# Side-chain changes in a nanobody against a TNase-like domain-containing protein

The target was a TNase-like domain-containing protein: MYQYQATVERVVDGDTIYVTVDLGFFLTSMMKLRLRGVDTPEIRGKERPEGLKAKAFVQEKLPLGKKIVINSYKIGKYGRYIADVFFHESSENWQEILKDGINLSQLLLEKGLAEPYPVD

Starting nanobody (numbered sequentially, not by an antibody scheme): ELQLVESGGGLVQAGGSLTVSCAASGFTFDNYVDHWSRQAPGKERELVATIYVDGSTKYADTVKGRFTISRDNAKNTLYLQMNSLKPEDTAMYYCARYLLGRILVEYWGQGTQVTVSG

Folding the sequences together gives this model.
């Protein structure tokens, strides 16, 4: 498990986002992340209303350009990195996010916006 | 030791009813999301029903209207009432608990077999 500072680039849906990860040494990498432990409704088909609700909630918490912290685990199904995403409501300071940041997956489950998905 | 233990599985006729139970022990928090999932031979595990921290529930379309998830916090027990059972409901039924916190931790029971004949 590895912790990185990252910047939000795009919210695809409630459980999938693109970020730019700071690797140190002036190196960065764009990564597609899958949120660990949750499955949000699909944004197409009959689940679309609930899927868009979850997506909108994540977009509200993770606006474009917001600095966050991630714990990266492994490549999952479909070539996405499985990750925990931590953010702070009022701070983009790395140490404050590490200390007091909100786990987005925990928040989605708490708000009933996602179903549980096995974490292994 | 944190444990989830399912019980109440068995053989039942199509159209019948059955309740399975999940006894939780060793848990000291009340901030968790619980669910029942099932797995038939040769198939992927399927989420069946979820009960959230606030007591709200969600169900898979395949069981909606027939199954009811509930939780008795005083007995530390999770239930799944299954009515109007069909042969396609035959599966191993698992309970699971997600401890909500900074790092999500999940616990699973070992499962109880439900077999629907007829």
């Amino acid at each position: 498990m590895y912790q990185y500072q990252a910047t939000v680039e795009r919210v695809v849906d409630g459980d999938t986002i693109y970020v730019t990860v700071d690797l140190g040494f002036f190196l960065t990498s764009m990564m597609k992340l899958r949120l660990r432990g949750v499955d949000t409704p699909e944004i197409r088909g009959k689940e679309r209303p609930e899927g868009l609700k979850a997506k909108a909630f994540v977009q509200e918490k993770l606006p474009l350009g917001k600095k966050i912290v991630i714990n990266s685990y492994k490549i999952g199904k479909y070539g996405r990195y499985i990750a925990d995403v931590f953010f702070h409501e009022s701070s983009e300071n790395w140490q404050e996010i590490l200390k007091d940041g909100i786990n987005l997956s925990q928040l989605l489950l708490e708000k009933g916006l996602a179903e549980p998905y096995p974490v292994d | 030791e944190l444990q989830l233990v399912e019980s109440g599985g068995g053989l039942v006729q199509a159209g019948g009813s059955l309740t399975v139970s999940c006894a939780a022990s060793g848990f000291t928090f009340d901030n968790y999301v619980d669910h029942w999932s099932r797995q038939a031979p040769g198939k992927e595990r399927e989420l069946v029903a979820t009960i959230y921290v606030d007591g709200s529930t969600k169900y898979a379309d395949t069981v909606k209207g027939r199954f009811t998830i509930s939780r008795d916090n005083a007995k530390n027990t999770l239930y799944l009432q299954m009515n109007s059972l069909k042969p396609e409901d035959t599966a191993m039924y698992y309970c699971a608990r997600y401890l909500l916190g900074r790092i999500l931790v999940e616990y699973w029971g070992q499962g109880t077999q439900v077999t629907v004949s007829g």

All structures and binding changes described here were predicted by computation, and none was observed experimentally.

## The CDR3 loop

With leucine in place of Gly101, the nanobody was predicted to bind better. Glycine had grazed target Asn103 and Gln106, and leucine only brushed Gln106. The gains lay elsewhere: binder Asn31 hydrogen-bonded to target Glu110, binder Tyr52 rested against target Ala114, and the backbone of binder Leu100 bonded to target Gln106. Replacing a flexible glycine may have steadied the loop. This variant became the incumbent, the design to which further changes were made and compared.

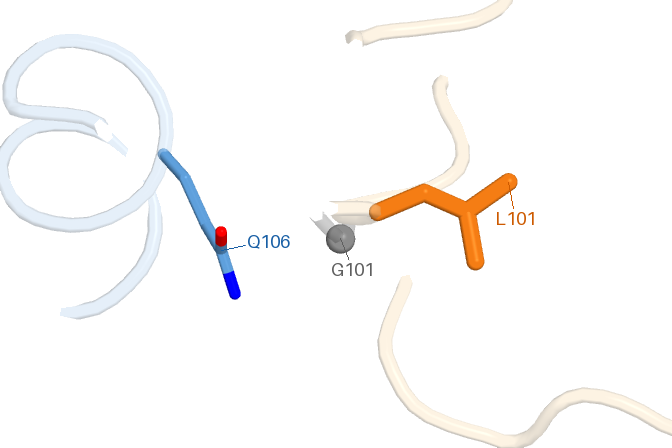
Leucine (orange) in place of Gly101 (gray), with target Gln106 (blue). Each close-up shows one of several predicted models, with close polar atoms joined by dashes; the text counts only contacts that most of the models share.

Glutamine in place of Arg102 lowered predicted affinity and was not kept. Arginine had lain against target Phe86 and hydrogen-bonded to the backbone of target Ile97, Leu98 and Gly101, around the end of a helix. Glutamine retained the Phe86 contact and a main-chain bond to target Asn103 but lost the bonds at the helix end. Exposed carbonyls there probably suit a long, positively charged donor.

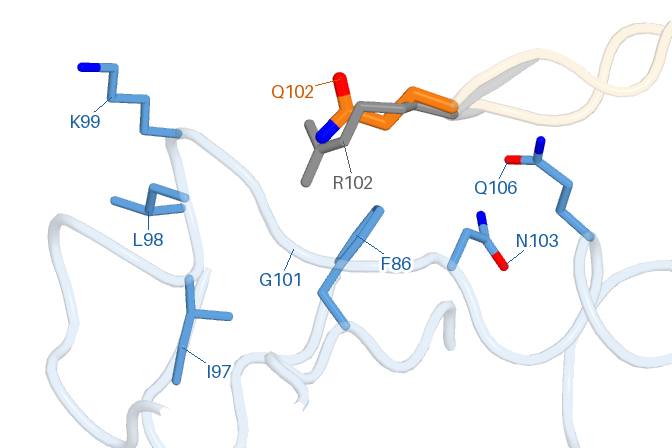
Glutamine in place of Arg102, with target Phe86, Ile97, Leu98, Gly101 and Asn103.

The modelled interaction also got weaker with threonine in place of Glu106. Glutamate had sat against target Pro118 and Val119 and hydrogen-bonded to the Val119 backbone. Threonine only skimmed Val119, apparently lacking the reach or the carboxylate for that bond, and the incumbent stood.

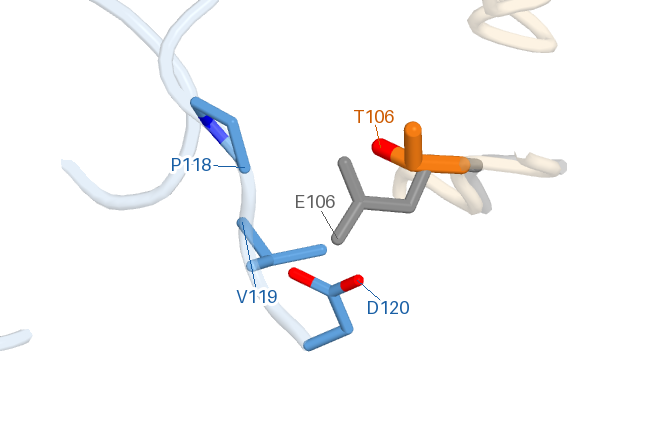
Threonine in place of Glu106, beside target Pro118, Val119 and Asp120.

Serine in place of Arg102 was predicted to be severely damaging. The variant could not be placed reliably on the target, so its contacts were unknown. So small a side chain could presumably neither cover target Phe86 nor reach the helix end as arginine had.

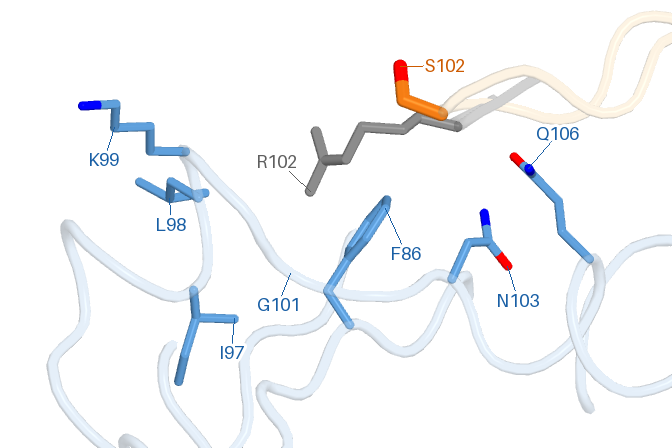
Serine in place of Arg102, with target Phe86, Ile97, Leu98 and Gly101.

With tyrosine in place of Arg102, the design was predicted to bind worse. Tyrosine preserved much of the arrangement, including the contact with target Phe86 and the hydrogen bonds to target Ile97, Leu98 and Asn103. It lacked the bond to target Gly101 and the positive charge, either of which may have mattered. Arginine was retained.

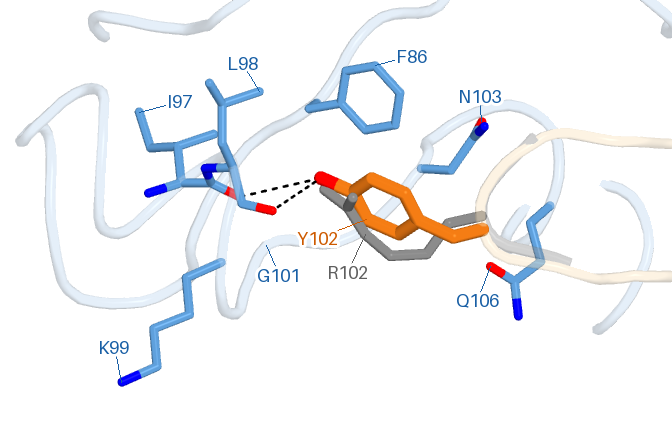
Tyrosine in place of Arg102, near target Phe86, Ile97, Leu98 and Gly101.

Isoleucine in place of Leu101 left predicted affinity about the same. Both isomers made only glancing contact with target Gln106, consistent with a position that shaped the loop more than it fitted the target. Leucine stayed.

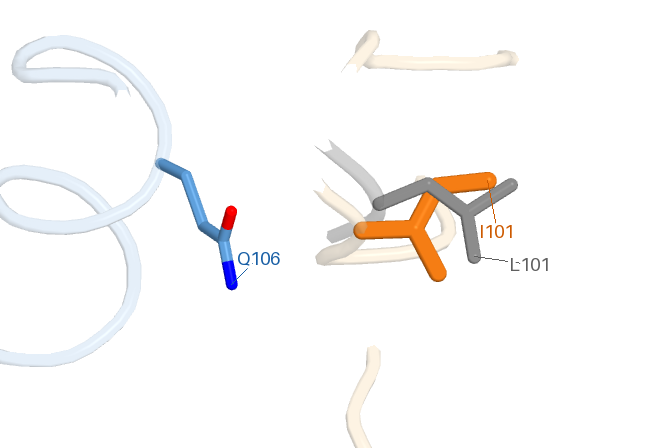
Isoleucine in place of Leu101, beside target Gln106.

The next step, isoleucine in place of Leu99, weakened the modelled interaction and was set aside. Neither residue touched the target consistently. Binder Leu100 gained contact with target Gln106, but the hydrogen bond from binder Asn31 to target Glu110 disappeared. Branching closer to the backbone may have shifted neighbouring residues.

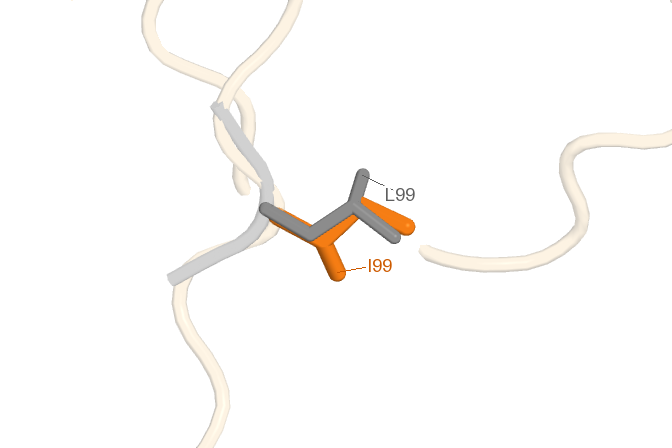
Isoleucine in place of Leu99, with no target residue near enough to draw.

Glycine in place of Leu104 raised predicted affinity and was carried forward. Leucine's packing against target Ser105, Gln106 and Leu109 was lost, while the main-chain bond to target Arg36 survived. Contacts then reorganized around target Gln106, which hydrogen-bonded to binder Tyr98, packed against binder Leu100, and switched its backbone partner from binder Leu100 to Leu101. Tyr98 gave up its contact with target Pro116 and its bond to the backbone of target Tyr117. Removing the side chain plausibly let the loop settle around Gln106.

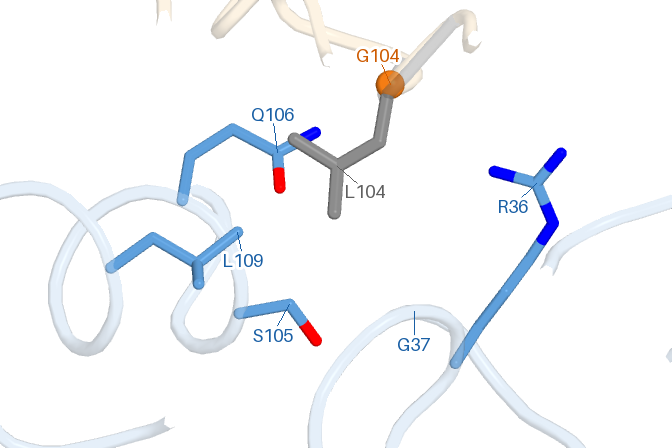
Glycine in place of Leu104, with target Arg36, Ser105, Gln106 and Leu109.

Valine in place of Tyr98 was predicted to be tolerated, with no clear gain, so tyrosine remained. The ring had contacted target Gly37 and Leu109 and hydrogen-bonded to target Gln106, whereas valine only lightly touched target Leu109 and Pro116. Binder Lys58 also lost its bond to target Gly112, and binder Leu100 its packing against Gln106. A new bond from the backbone of binder Leu99 to Gln106 may have compensated.

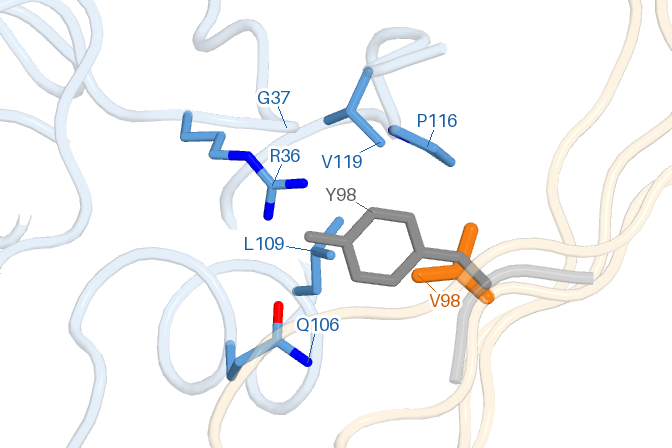
Valine in place of Tyr98, with target Gly37, Gln106, Leu109 and Pro116.

## The CDR1 loop

Predicted affinity was essentially unchanged by tyrosine in place of Phe29. Neither ring made lasting contact with the target, so the added hydroxyl had no steady partner there. Binder framework residue Trp108 came against target Pro118 without evident benefit, and the change was not adopted.

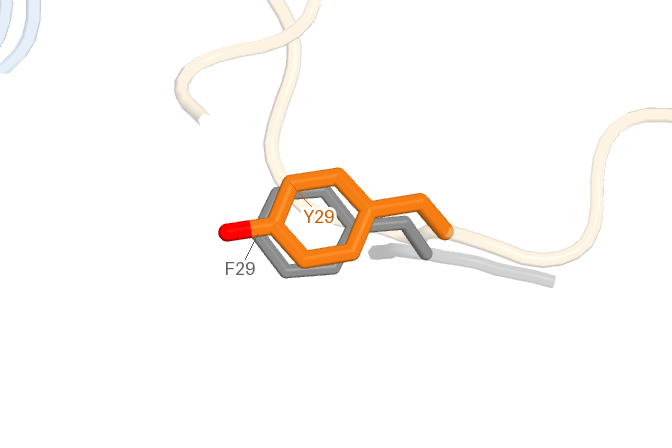
Tyrosine in place of Phe29, with no target residue within drawing range.

With alanine in place of Val33, the nanobody was predicted to bind far worse. In the incumbent, valine rested against target Pro116, while the variant gave no dependable binding arrangement. The likely cause was a loss of nonpolar cover for the proline ring, which alanine's methyl group would reach poorly.

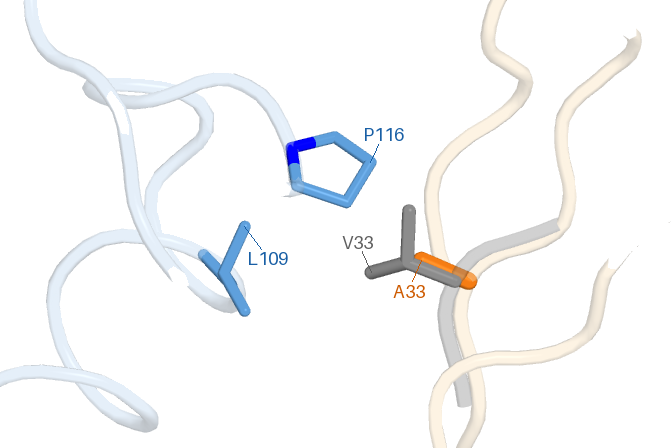
Alanine in place of Val33, overlaid on the incumbent's pose, with target Leu109 and Pro116.

Serine in place of Asp30 made little difference to the modelled interaction. Neither residue engaged the target steadily, suggesting that the charge here was dispensable. Binder Tyr98 picked up packing against target Gln106, but the incumbent was kept.

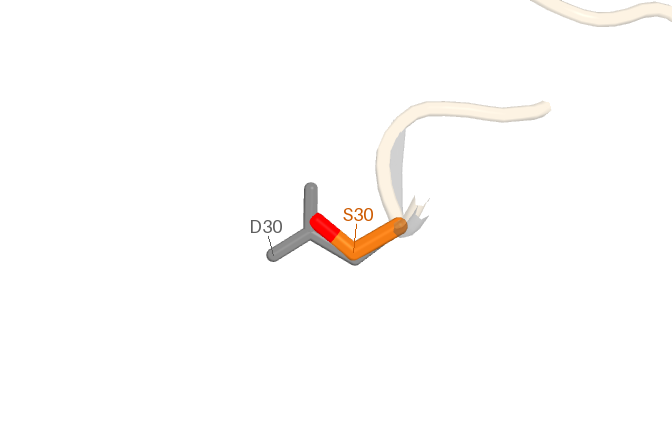
Serine in place of Asp30, with no target residue close enough to show.

## The CDR3 contact surface

Predicted affinity fell sharply with serine in place of Leu100. Leucine had lain across target Gln106, Leu109 and Glu110, along one face of a helix. No trustworthy complex was obtained for the variant, but a small polar residue would be expected to cover that face poorly. Leucine was retained.

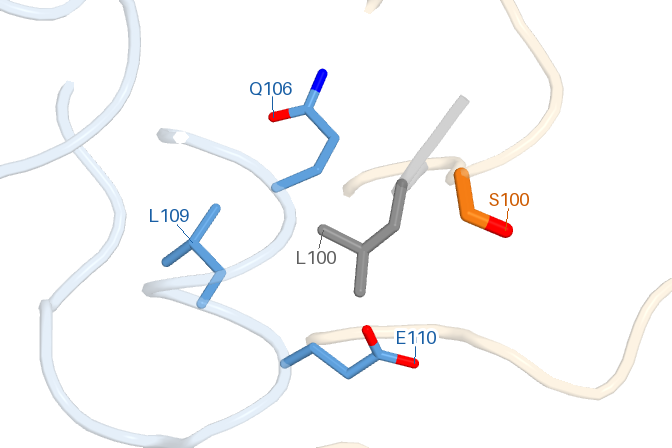
Serine in place of Leu100, overlaid on the incumbent's pose, with target Gln106, Leu109 and Glu110.

Aspartate in place of Glu106 was predicted to be advantageous and entered the incumbent. By this step, glutamate made only faint contacts along target Pro116 to Val119. Aspartate packed against Val119 and hydrogen-bonded to its backbone. Binder Tyr98 regained target Pro116 and binder Trp108 met target Pro118, although binder Leu100 lost target Glu110. Given the earlier threonine result, the benefit probably came from keeping a carboxylate on a shorter, less flexible stem.

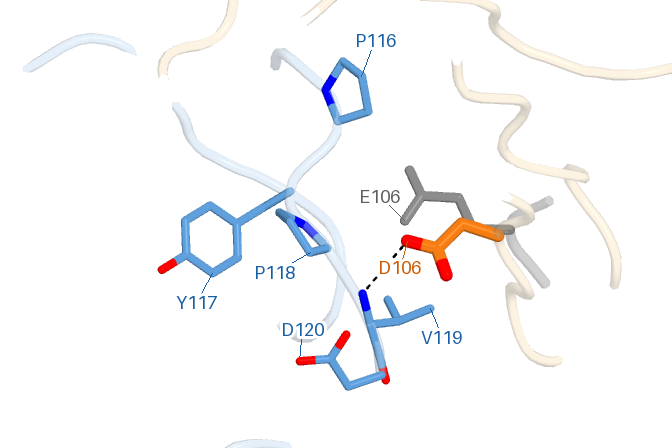
Aspartate in place of Glu106, alongside target Pro116 to Asp120.

Glutamine in place of Gly104 made the modelled interaction much weaker and was rejected. It kept the main-chain bond to target Arg36 and added packing against target Gln106, which lost its hydrogen bonds to binder Tyr98 and Leu101 and bonded again to the backbone of binder Leu100. Among other shifts, Tyr98 bonded to the backbone of target Gly37. Like the original leucine, glutamine seemed to obstruct the arrangement that glycine allowed.

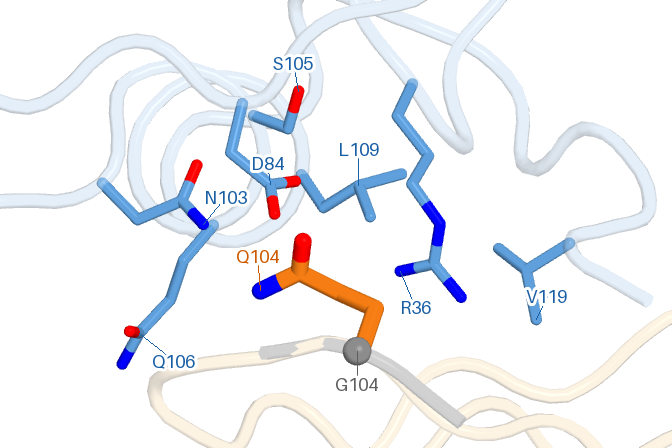
Glutamine in place of Gly104, with target Arg36, Ser105, Gln106 and Leu109.

Proline in place of Tyr98 was predicted to be highly damaging. It still contacted target Leu109 and Pro116 but gave up tyrosine's contacts with target Gly37 and Gln106. Binder Val33 shifted from target Pro116 to Leu109, binder Tyr52 lost Leu109, and binder Lys58 lost its bond to target Gly112. Because valine had been tolerated, proline's constrained backbone and missing amide hydrogen were likelier causes than removal of the aromatic ring.

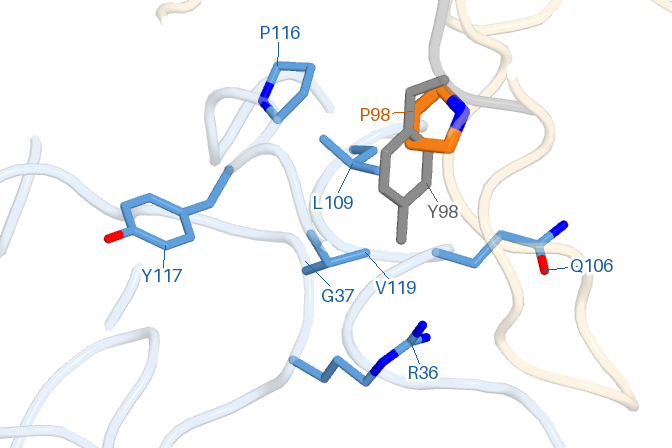
Proline in place of Tyr98, among target Gly37, Gln106, Leu109 and Pro116.

With lysine in place of Arg102, the design was predicted to bind about as well as the incumbent, which kept arginine. Lysine maintained the contacts with target Phe86 and Asn103 and bonded to the target backbone at Leu98 and Lys99, where arginine used Ile97, Leu98 and Gly101. Set beside glutamine, serine and tyrosine, this suggested that a long cationic side chain mattered more than the exact bonding partners.

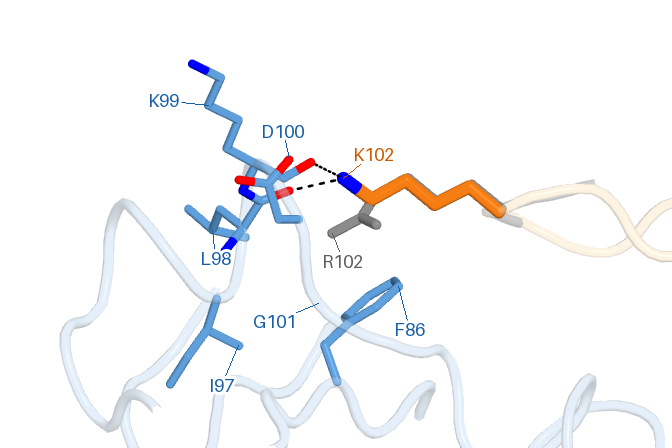
Lysine in place of Arg102, with target Phe86 and Ile97 to Gly101.

## CDR2 and the base of CDR3

Serine in place of Lys58 gave much lower predicted affinity and was dropped. Lysine had hydrogen-bonded to the backbone of target Gly112, while serine merely grazed target Glu115. Binder Tyr98 also lost contact with target Pro116. Serine was probably too short to span the gap, although the same bond had vanished without penalty in the Val98 variant, so its loss alone did not explain so large an effect.

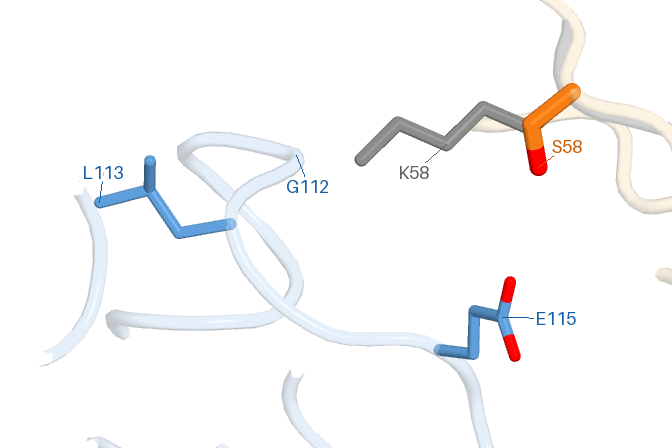
Serine in place of Lys58, with target Gly112, Leu113 and Glu115.

The modelled interaction got weaker with histidine in place of Tyr98, and tyrosine was kept. Histidine still hydrogen-bonded to target Gln106 and packed against it and Leu109, but no longer met target Gly37 or Pro116. Despite some new contacts elsewhere, binder Gly104 lost its bond to target Arg36, and binder Asp106 its packing against target Val119. Since valine had been tolerated without bonding to Gln106, nonpolar character may have counted for more here than that bond.

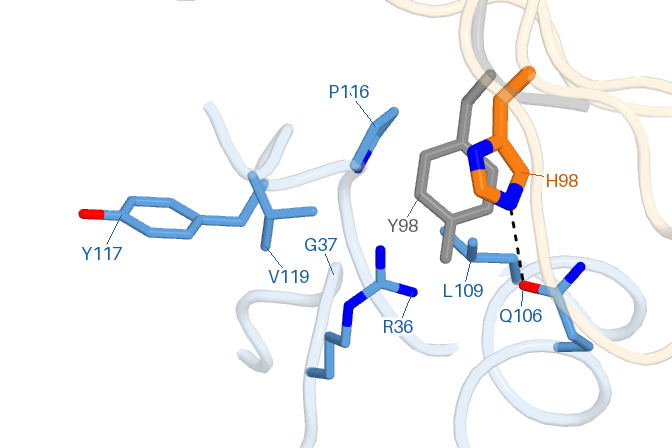
Histidine in place of Tyr98, with target Arg36, Gly37, Gln106, Leu109 and Pro116.

## The interface as a whole

The best design of the series combined leucine in place of Gly101, glycine in place of Leu104 and aspartate in place of Glu106. It was predicted to bind far better than the starting nanobody, and its interface was modelled with confidence.

Its sequence was: ELQLVESGGGLVQAGGSLTVSCAASGFTFDNYVDHWSRQAPGKERELVATIYVDGSTKYADTVKGRFTISRDNAKNTLYLQMNSLKPEDTAMYYCARYLLLRIGVDYWGQGTQVTVSG

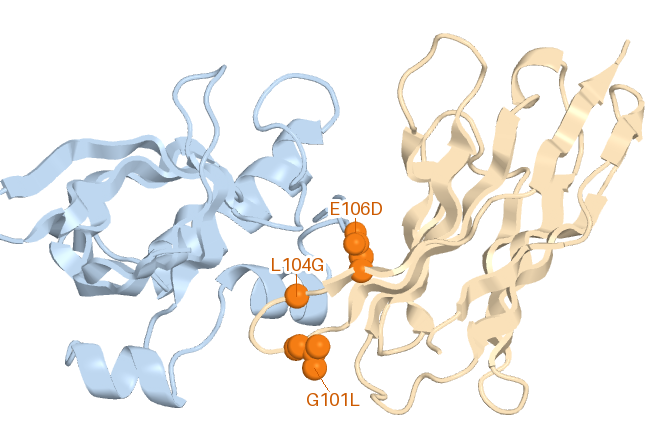
The final complex, with the target in pale blue, the binder in pale orange and the side chains that differ from the start as orange spheres.

Against this target, the predictions favored nonpolar cover for Pro116 and for the helix face bearing Gln106 and Leu109. Binder Val33, His35 and Thr50 gathered on the proline, binder Leu100 and Tyr52 lay on the helix, and binder Tyr98 bridged the two, although His35, Thr50 and Tyr52 were never varied. They also favored side chains able to reach the target's backbone: arginine or lysine at binder position 102, lysine at 58 and aspartate at 106. Within CDR3, they preferred glycine at 104, leucine at 99, leucine or isoleucine at 101, and tyrosine or valine at 98.

The predictions argued against smaller side chains at binder positions 33, 58 and 100, uncharged replacements at 102 and 106, bulk at 104, isoleucine at 99, and proline or histidine at 98. Binder positions 29 and 30, which made no steady contact, were predicted to accept the modest changes tried.